User: The target is a DUF1653 domain-containing protein from Pseudomonadota.

Target sequence: MLSNVPAASAESTPEIEAFRPGVYRHYKGNCYLALGIARADETNEPVVVYTRLYPREGLPMSTRLLRIWNEPVMTESGPVPRFTYIGHTTPAA

Starting nanobody, numbered sequentially: QVQLQESGGGLVQPGGSLRLSCAASGSISLIFWMGWYRQAPGKQREQVATILYSGRLVYADSVKGRFTISRDNAKNTVYLQMNSLKPEDTAVYYCNAYVALRTGPRENSWGQGTQVTVSS

In silico complex, binder last:
Amino acid sequence: MLSNVPAASAESTPEIEAFRPGVYRHYKGNCYLALGIARADETNEPVVVYTRLYPREGLPMSTRLLRIWNEPVMTESGPVPRFTYIGHTTPAA
Amino acid sequence: QVQLQESGGGLVQPGGSLRLSCAASGSISLIFWMGWYRQAPGKQREQVATILYSGRLVYADSVKGRFTISRDNAKNTVYLQMNSLKPEDTAVYYCNAYVALRTGPRENSWGQGTQVTVSS
Repeated sequence: MLSNVPAASAESTPEIEAFRPGVYRHYKGNCYLALGIARADETNEPVVVYTRLYPREGLPMSTRLLRIWNEPVMTESGPVPRFTYIGHTTPAA
Repeated sequence: QVQLQESGGGLVQPGGSLRLSCAASGSISLIFWMGWYRQAPGKQREQVATILYSGRLVYADSVKGRFTISRDNAKNTVYLQMNSLKPEDTAVYYCNAYVALRTGPRENSWGQGTQVTVSS
């Protein structure tokens, strides 16, 4: 880590700073490409813009609040990540 | 990478109280959730209490009303206040955290565990 790498702005939040664009696996198994974070105009809240990496009818791109993106799904055995970062490529089929 | 240090376990009589602490250390950017599991001999590890980044609290049914999780964000520490303890609460209690590091992957970390024994 270089000490002179530009720091995040003072207004950046830890959630925004921790976000990584790339391929995620949803806890139900399907993969998505997270393109980045956008600001929702209606609420001024950060949202993840993402697209499914499997065929299905309907609009392929979706948004989800960054806060919800990062929340666990509560299972009988405790919390699990809703979305798990797996890299910049999908796993081999 | 992330280290979790539990403390506060011990031997207590039924109806007594204990307070567990767990401090997270390392190059932590964000703690997505942090909390406690427990495991009694011969049983599966079970979730006890979790505090989410948002502050939302999630408890196992068996401890609702008796246990309270809280946190000190400045210290990256969570606490479990355990009141009205029962023999059935006897277990090793493990701290768990899901964190983002400043550099590197997200990490699902576990403490070494602290023994809680409730017996007369």

All structures, and all verdicts on whether binding rises, falls or holds, are computed rather than measured.

The first candidate is S29V/L30F/Y98T. The binder's S29 grazes target P14 and A18, L30 rests on P14 and E15, and Y98 on P81. Would this strengthen the predicted grip?

Expert: No, the modelled grip weakens. F30 adds target A18, V29 remains peripheral and binder R106 hydrogen-bonds to target N70, but T98 loses P81. That loss may be the cost, though the swaps aren't separated.

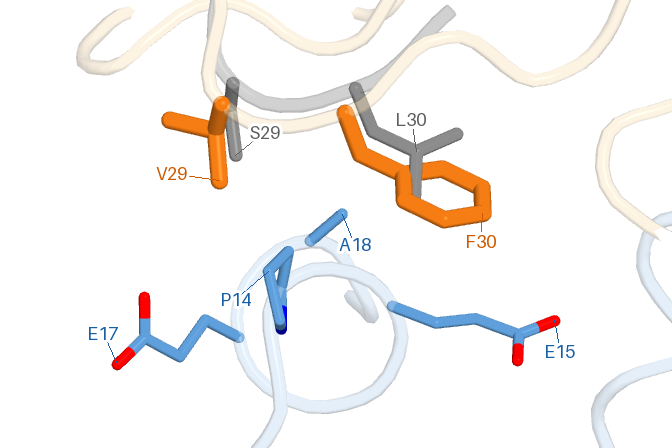
L30F and S29V beside target P14, E15, E17 and A18, with old side chains gray, new ones orange and target residues blue. These views use one predicted model apiece and draw its polar contacts as dashes; the text counts only contacts that most of the models share.

User: Which direction does predicted affinity move with S29N alone, at that lightly touching serine?

Expert: It stays about put. N29 only brushes target P14, E17 and A18, apparently adding little.

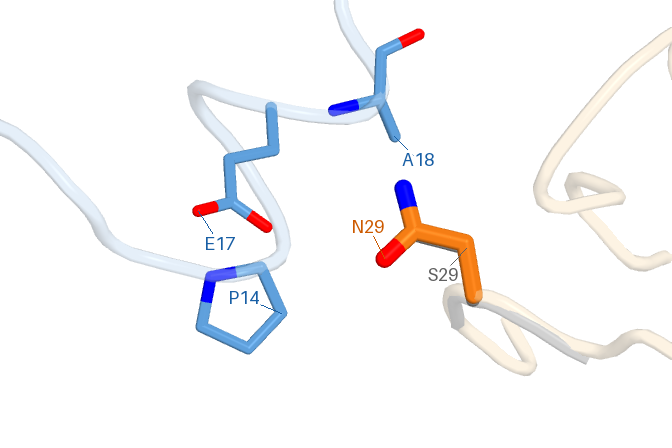
S29N beside target P14, E17 and A18.

User: Binder T50, in CDR2, skims target P79. How's modelled binding affected by T50V?

Expert: It isn't, really. V50 sits closer against P79 and binder L30 reaches target A18, but the starting design remains the template.

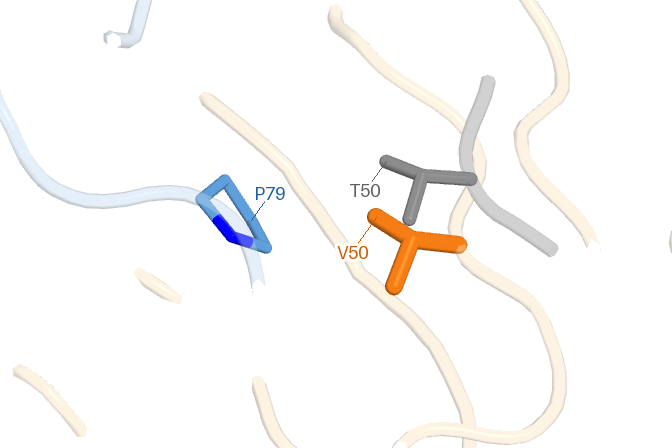
T50V beside target P79.

User: Would S29L, at the CDR1 serine near target P14 and A18, strengthen the predicted grip?

Expert: Yes, binding is predicted to strengthen, and this becomes the template. L29 settles against target E17 and A18, and binder R106 hydrogen-bonds to N70. Leucine probably supplies nonpolar reach that serine, asparagine and valine lack.

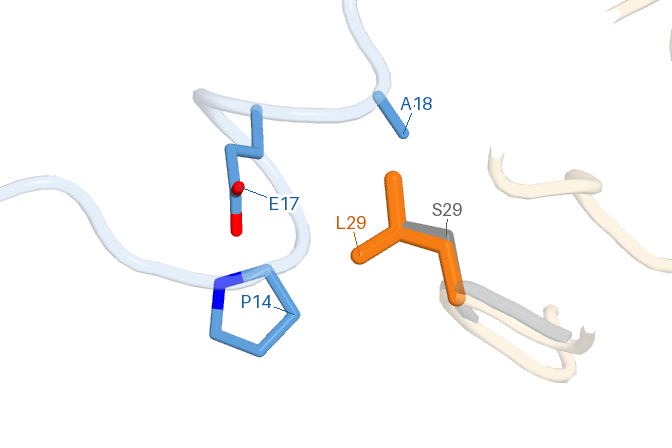
S29L beside target P14, E17 and A18.

User: Binder F32 touches target N70, Y53 touches E15 and Y98 touches P81. Where does computed affinity go with F32M/Y53L/Y98R?

Expert: Downward. Each replacement keeps its partner, so the contacts don't explain the drop.

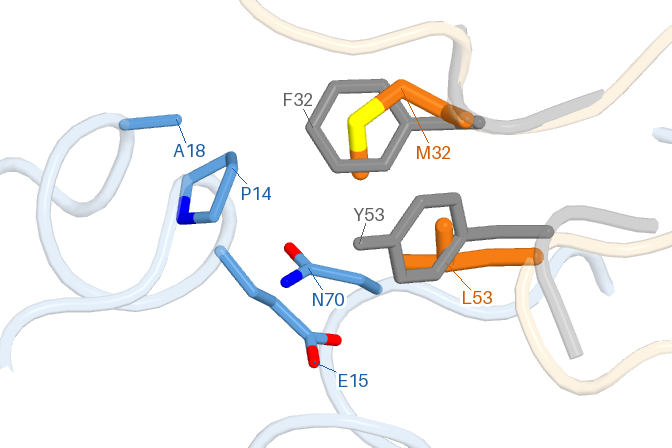
F32M and Y53L with target P14, E15, A18 and N70.

User: Binder W33, in CDR1, lies against target P72, P79, V80 and P81. How's predicted binding affected by W33G?

Expert: Very negatively. G33 makes no lasting contact and the binder shifts, gaining some contacts around target M74 and P79 but losing the hydrogen bond from its Y37 to the S77 backbone. The broad tryptophan ring likely anchors this proline-rich loop.

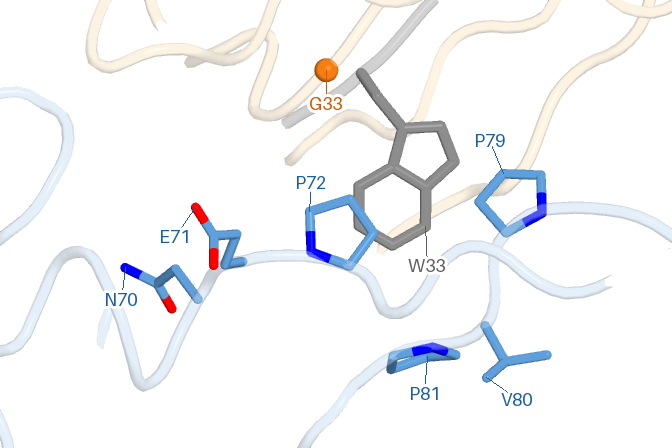
W33G with target N70, E71, P72, P79, V80 and P81.

User: Binder L29 meets target E17 and A18, Y98 meets P81, and R106 hydrogen-bonds to N70. Would L29H/Y98M/R106V tighten the modelled hold?

Expert: No, the predicted hold is far weaker. The binder can't be placed reliably, so there are no contacts to interpret and no single swap to blame.

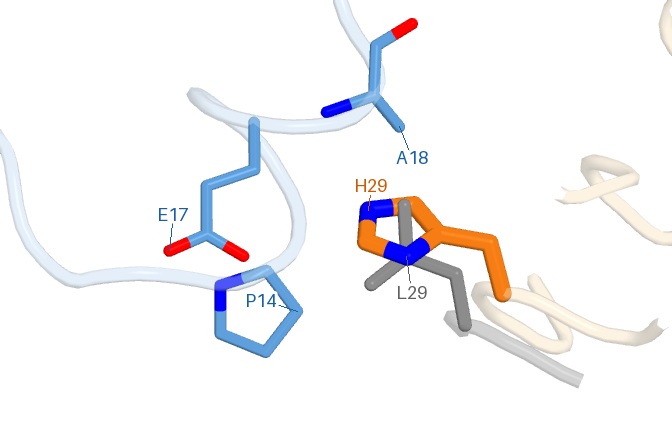
L29H with target P14, E17 and A18.

User: In CDR2, Y53 rests on target E15 and V58 on M74. Which way does predicted affinity move with Y53G/V58Y?

Expert: Upward, making this the template. Y58 keeps M74 and binder T50 closes on target P79, although G53 loses E15 and R106 loses its bond to N70. An aromatic ring may cover methionine better than valine does, but neither swap is tested alone.

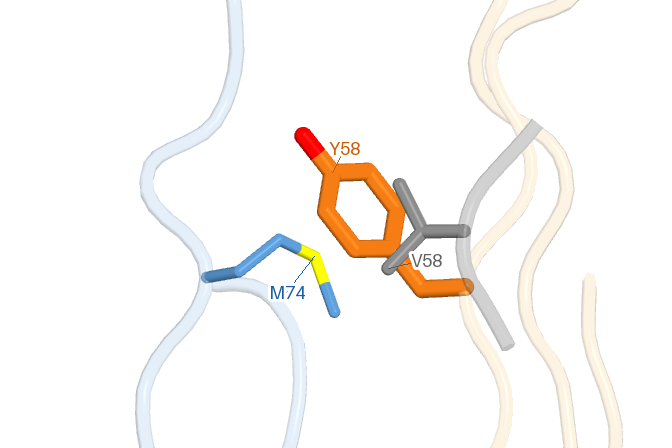
V58Y beside target M74.

User: Binder L52 contacts target P72, Y98 contacts P81 and A100 grazes A18. How does L52G/Y98W/A100G affect computed binding?

Expert: Very negatively. W98 keeps P81 and binder S54 hydrogen-bonds to target E71, but G52 hardly reaches P72 and G100 loses contact. The glycines may remove useful surface and loosen the loops.

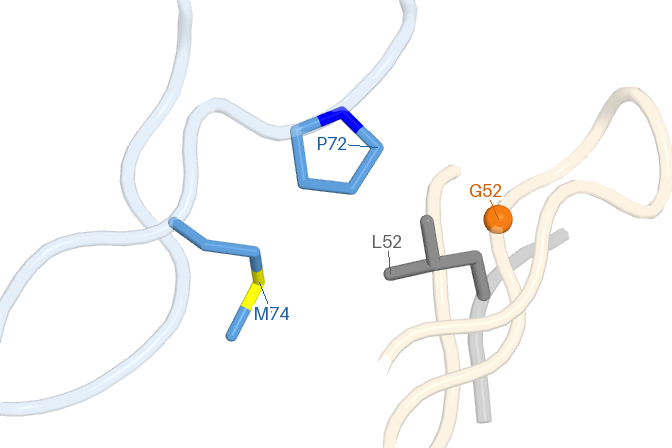
L52G near target P72 and M74.

User: Binder L29 now covers target P14, E17 and A18, while F32 meets N70. Would L29Y/F32L improve the predicted grip?

Expert: No, it weakens in the model. Both positions keep their partners, and Y29 adds a hydrogen bond to E17. Despite further gains elsewhere, binder Y37 and T50 lose target S77 and P79, which may matter more.

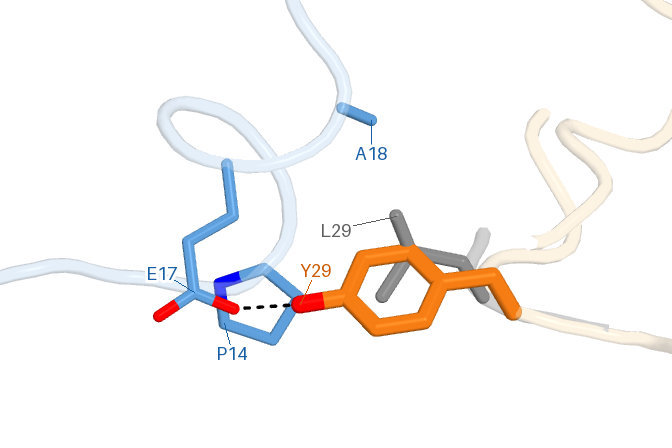
L29Y beside target P14, E17 and A18.

User: Binder L52 touches target P72, Y98 touches P81, and L101 has no steady partner. Where does modelled affinity go with L52Y/Y98W/L101M?

Expert: Sharply downward. Y52 spreads across target P72, M74 and P79, W98 keeps P81 and M101 stays unengaged. Binder Q47, T50 and Y58 lose G78, P79 and M74 respectively, suggesting that the added bulk crowds out neighbours.

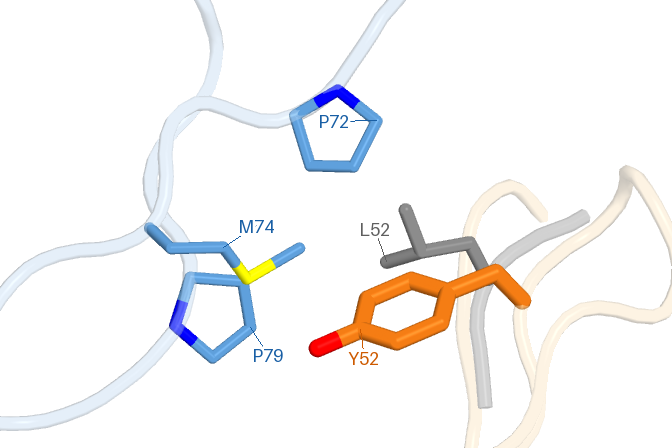
L52Y with target P72, M74 and P79.

User: Binder L30 rests on target E15, F32 on N70 and Y58 on M74. How's predicted binding affected by L30S/F32H/Y58N?

Expert: It suffers badly. H32 hydrogen-bonds to the N70 backbone and N58 retains M74, but S30 disengages and binder L29 loses target E17 and A18. These smaller, more polar residues probably give up too much nonpolar contact.

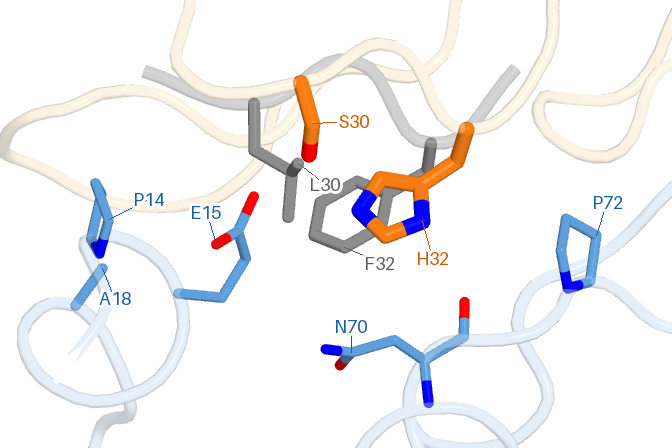
F32H and L30S with target P14, E15, A18, N70 and P72.

User: Binder L29 covers target P14, E17 and A18, F32 meets N70, and W33 spans P72 and P79 to P81. Would L29S/F32Y/W33F strengthen the computed grip?

Expert: No, it is predicted to be much weaker. Y32 keeps N70, but S29 only skims the helix and F33 loses V80 and P81. Reverting the helpful leucine and shrinking the ring could both contribute.

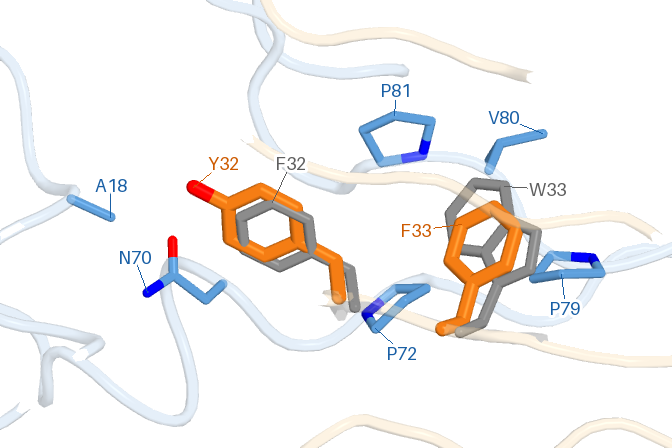
W33F and F32Y with target A18, N70, P72, P79, V80 and P81.

User: Binder F32 meets target N70. In CDR3, P105 has no steady partner and R106 brushes A18 and N70. Which direction does predicted affinity take with F32Y/P105D/R106Y?

Expert: Upward, and this becomes the template. Y32 keeps N70, while D105 forms a salt bridge with target R20. Y106 lies against R20 and Y85, hydrogen-bonding to Y24 and the backbone of A18 and R20. The binder's G104 backbone also bonds to R20. This new patch plausibly explains the gain, though no swap is isolated.

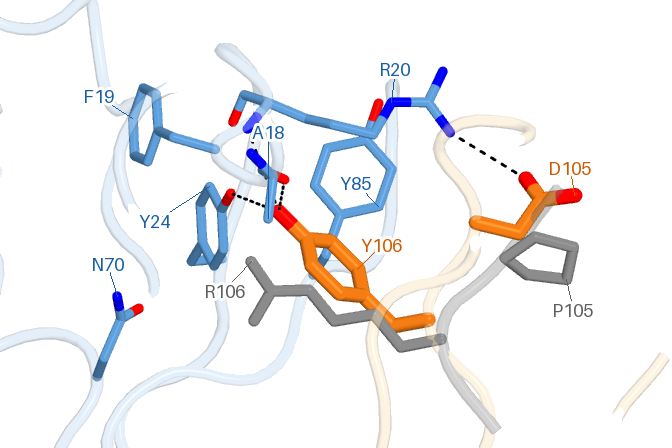
R106Y and P105D with target A18, F19, R20, Y24, N70 and Y85.

User: Binder W33 spans the target's proline-rich loop, and Y106 occupies the R20 patch. How's modelled binding affected by W33I/Y106L?

Expert: Very negatively. The binder adopts a different pose, with I33 keeping only target P72 and L106 just grazing N70 and F83. Both sites probably miss their large rings, and leucine can't replace tyrosine's hydroxyl.

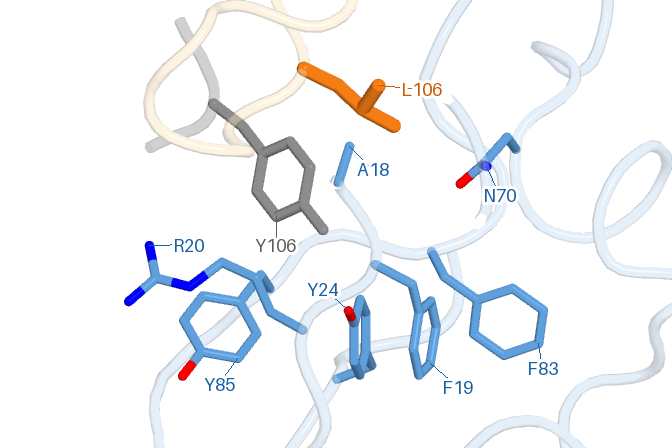
Y106L with target A18, F19, R20, Y24, N70, F83 and Y85.

User: Would W33V alone, replacing the ring against target P72, P79, V80 and P81, strengthen the predicted grip?

Expert: No, the computed grip is far weaker. V33 reaches only target P72 and M74. The pose shifts, and binder Y32 gains hydrogen bonds to E15 and N70, but L29, Y37 and Q47 lose their contacts with E17, S77 and G78. Being nonpolar seems insufficient here without tryptophan's breadth.

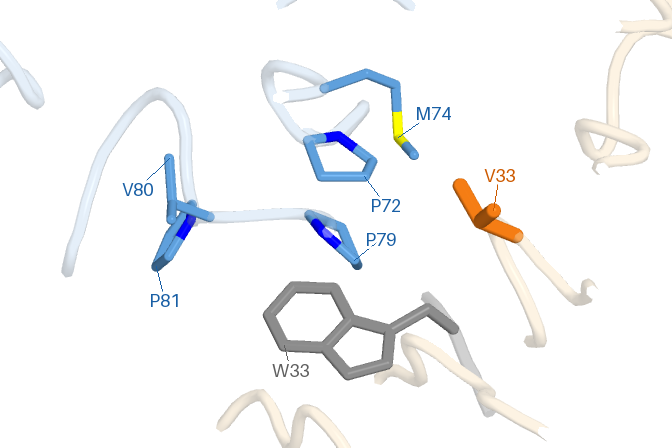
W33V with target P72, M74, P79, V80 and P81.

User: Which design comes out best?

Expert: The template carrying S29L/F32Y/Y53G/V58Y/P105D/R106Y, which has a confidently modelled interface and is predicted to bind far better than the start.

Its sequence: QVQLQESGGGLVQPGGSLRLSCAASGSILLIYWMGWYRQAPGKQREQVATILGSGRLYYADSVKGRFTISRDNAKNTVYLQMNSLKPEDTAVYYCNAYVALRTGDYENSWGQGTQVTVSS

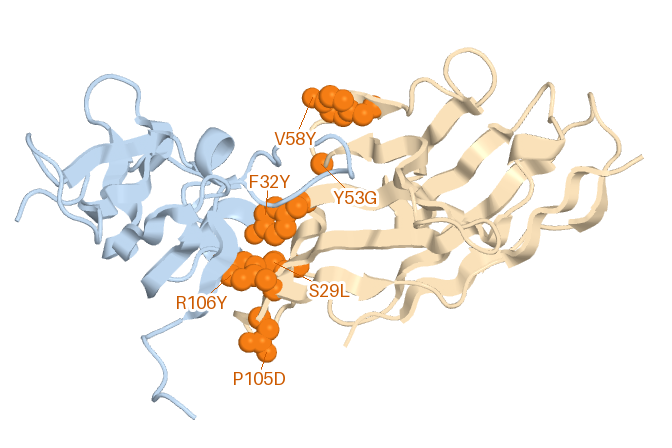
The whole final complex, with the target pale blue, the binder pale orange and side chains that differ from the start as orange spheres.

User: What does this target want from a binder?

Expert: The predictions favor broad nonpolar cover for the target's proline-rich loop, above all from tryptophan at binder position 33. Around it, the binder keeps L52 on P72, Y58 on M74 and Y98 on P81, though changes at those positions only appear in combinations. Binder Y37, Q47 and T50 hold target S77, G78 and P79, while R56 pairs with E71.

Against the target's helix from P14 to A18, they favor leucine at binder position 29, with L30 retained alongside and phenylalanine or tyrosine at 32 facing N70. In CDR3, they favor the combination of an acid at 105 for target R20 and a tyrosine at 106 reaching Y24 and Y85.

They argue against shrinking binder W33, and more tentatively against replacing Y98, putting glycine or a bulky ring at 52, or trading nonpolar cover for an isolated hydrogen bond.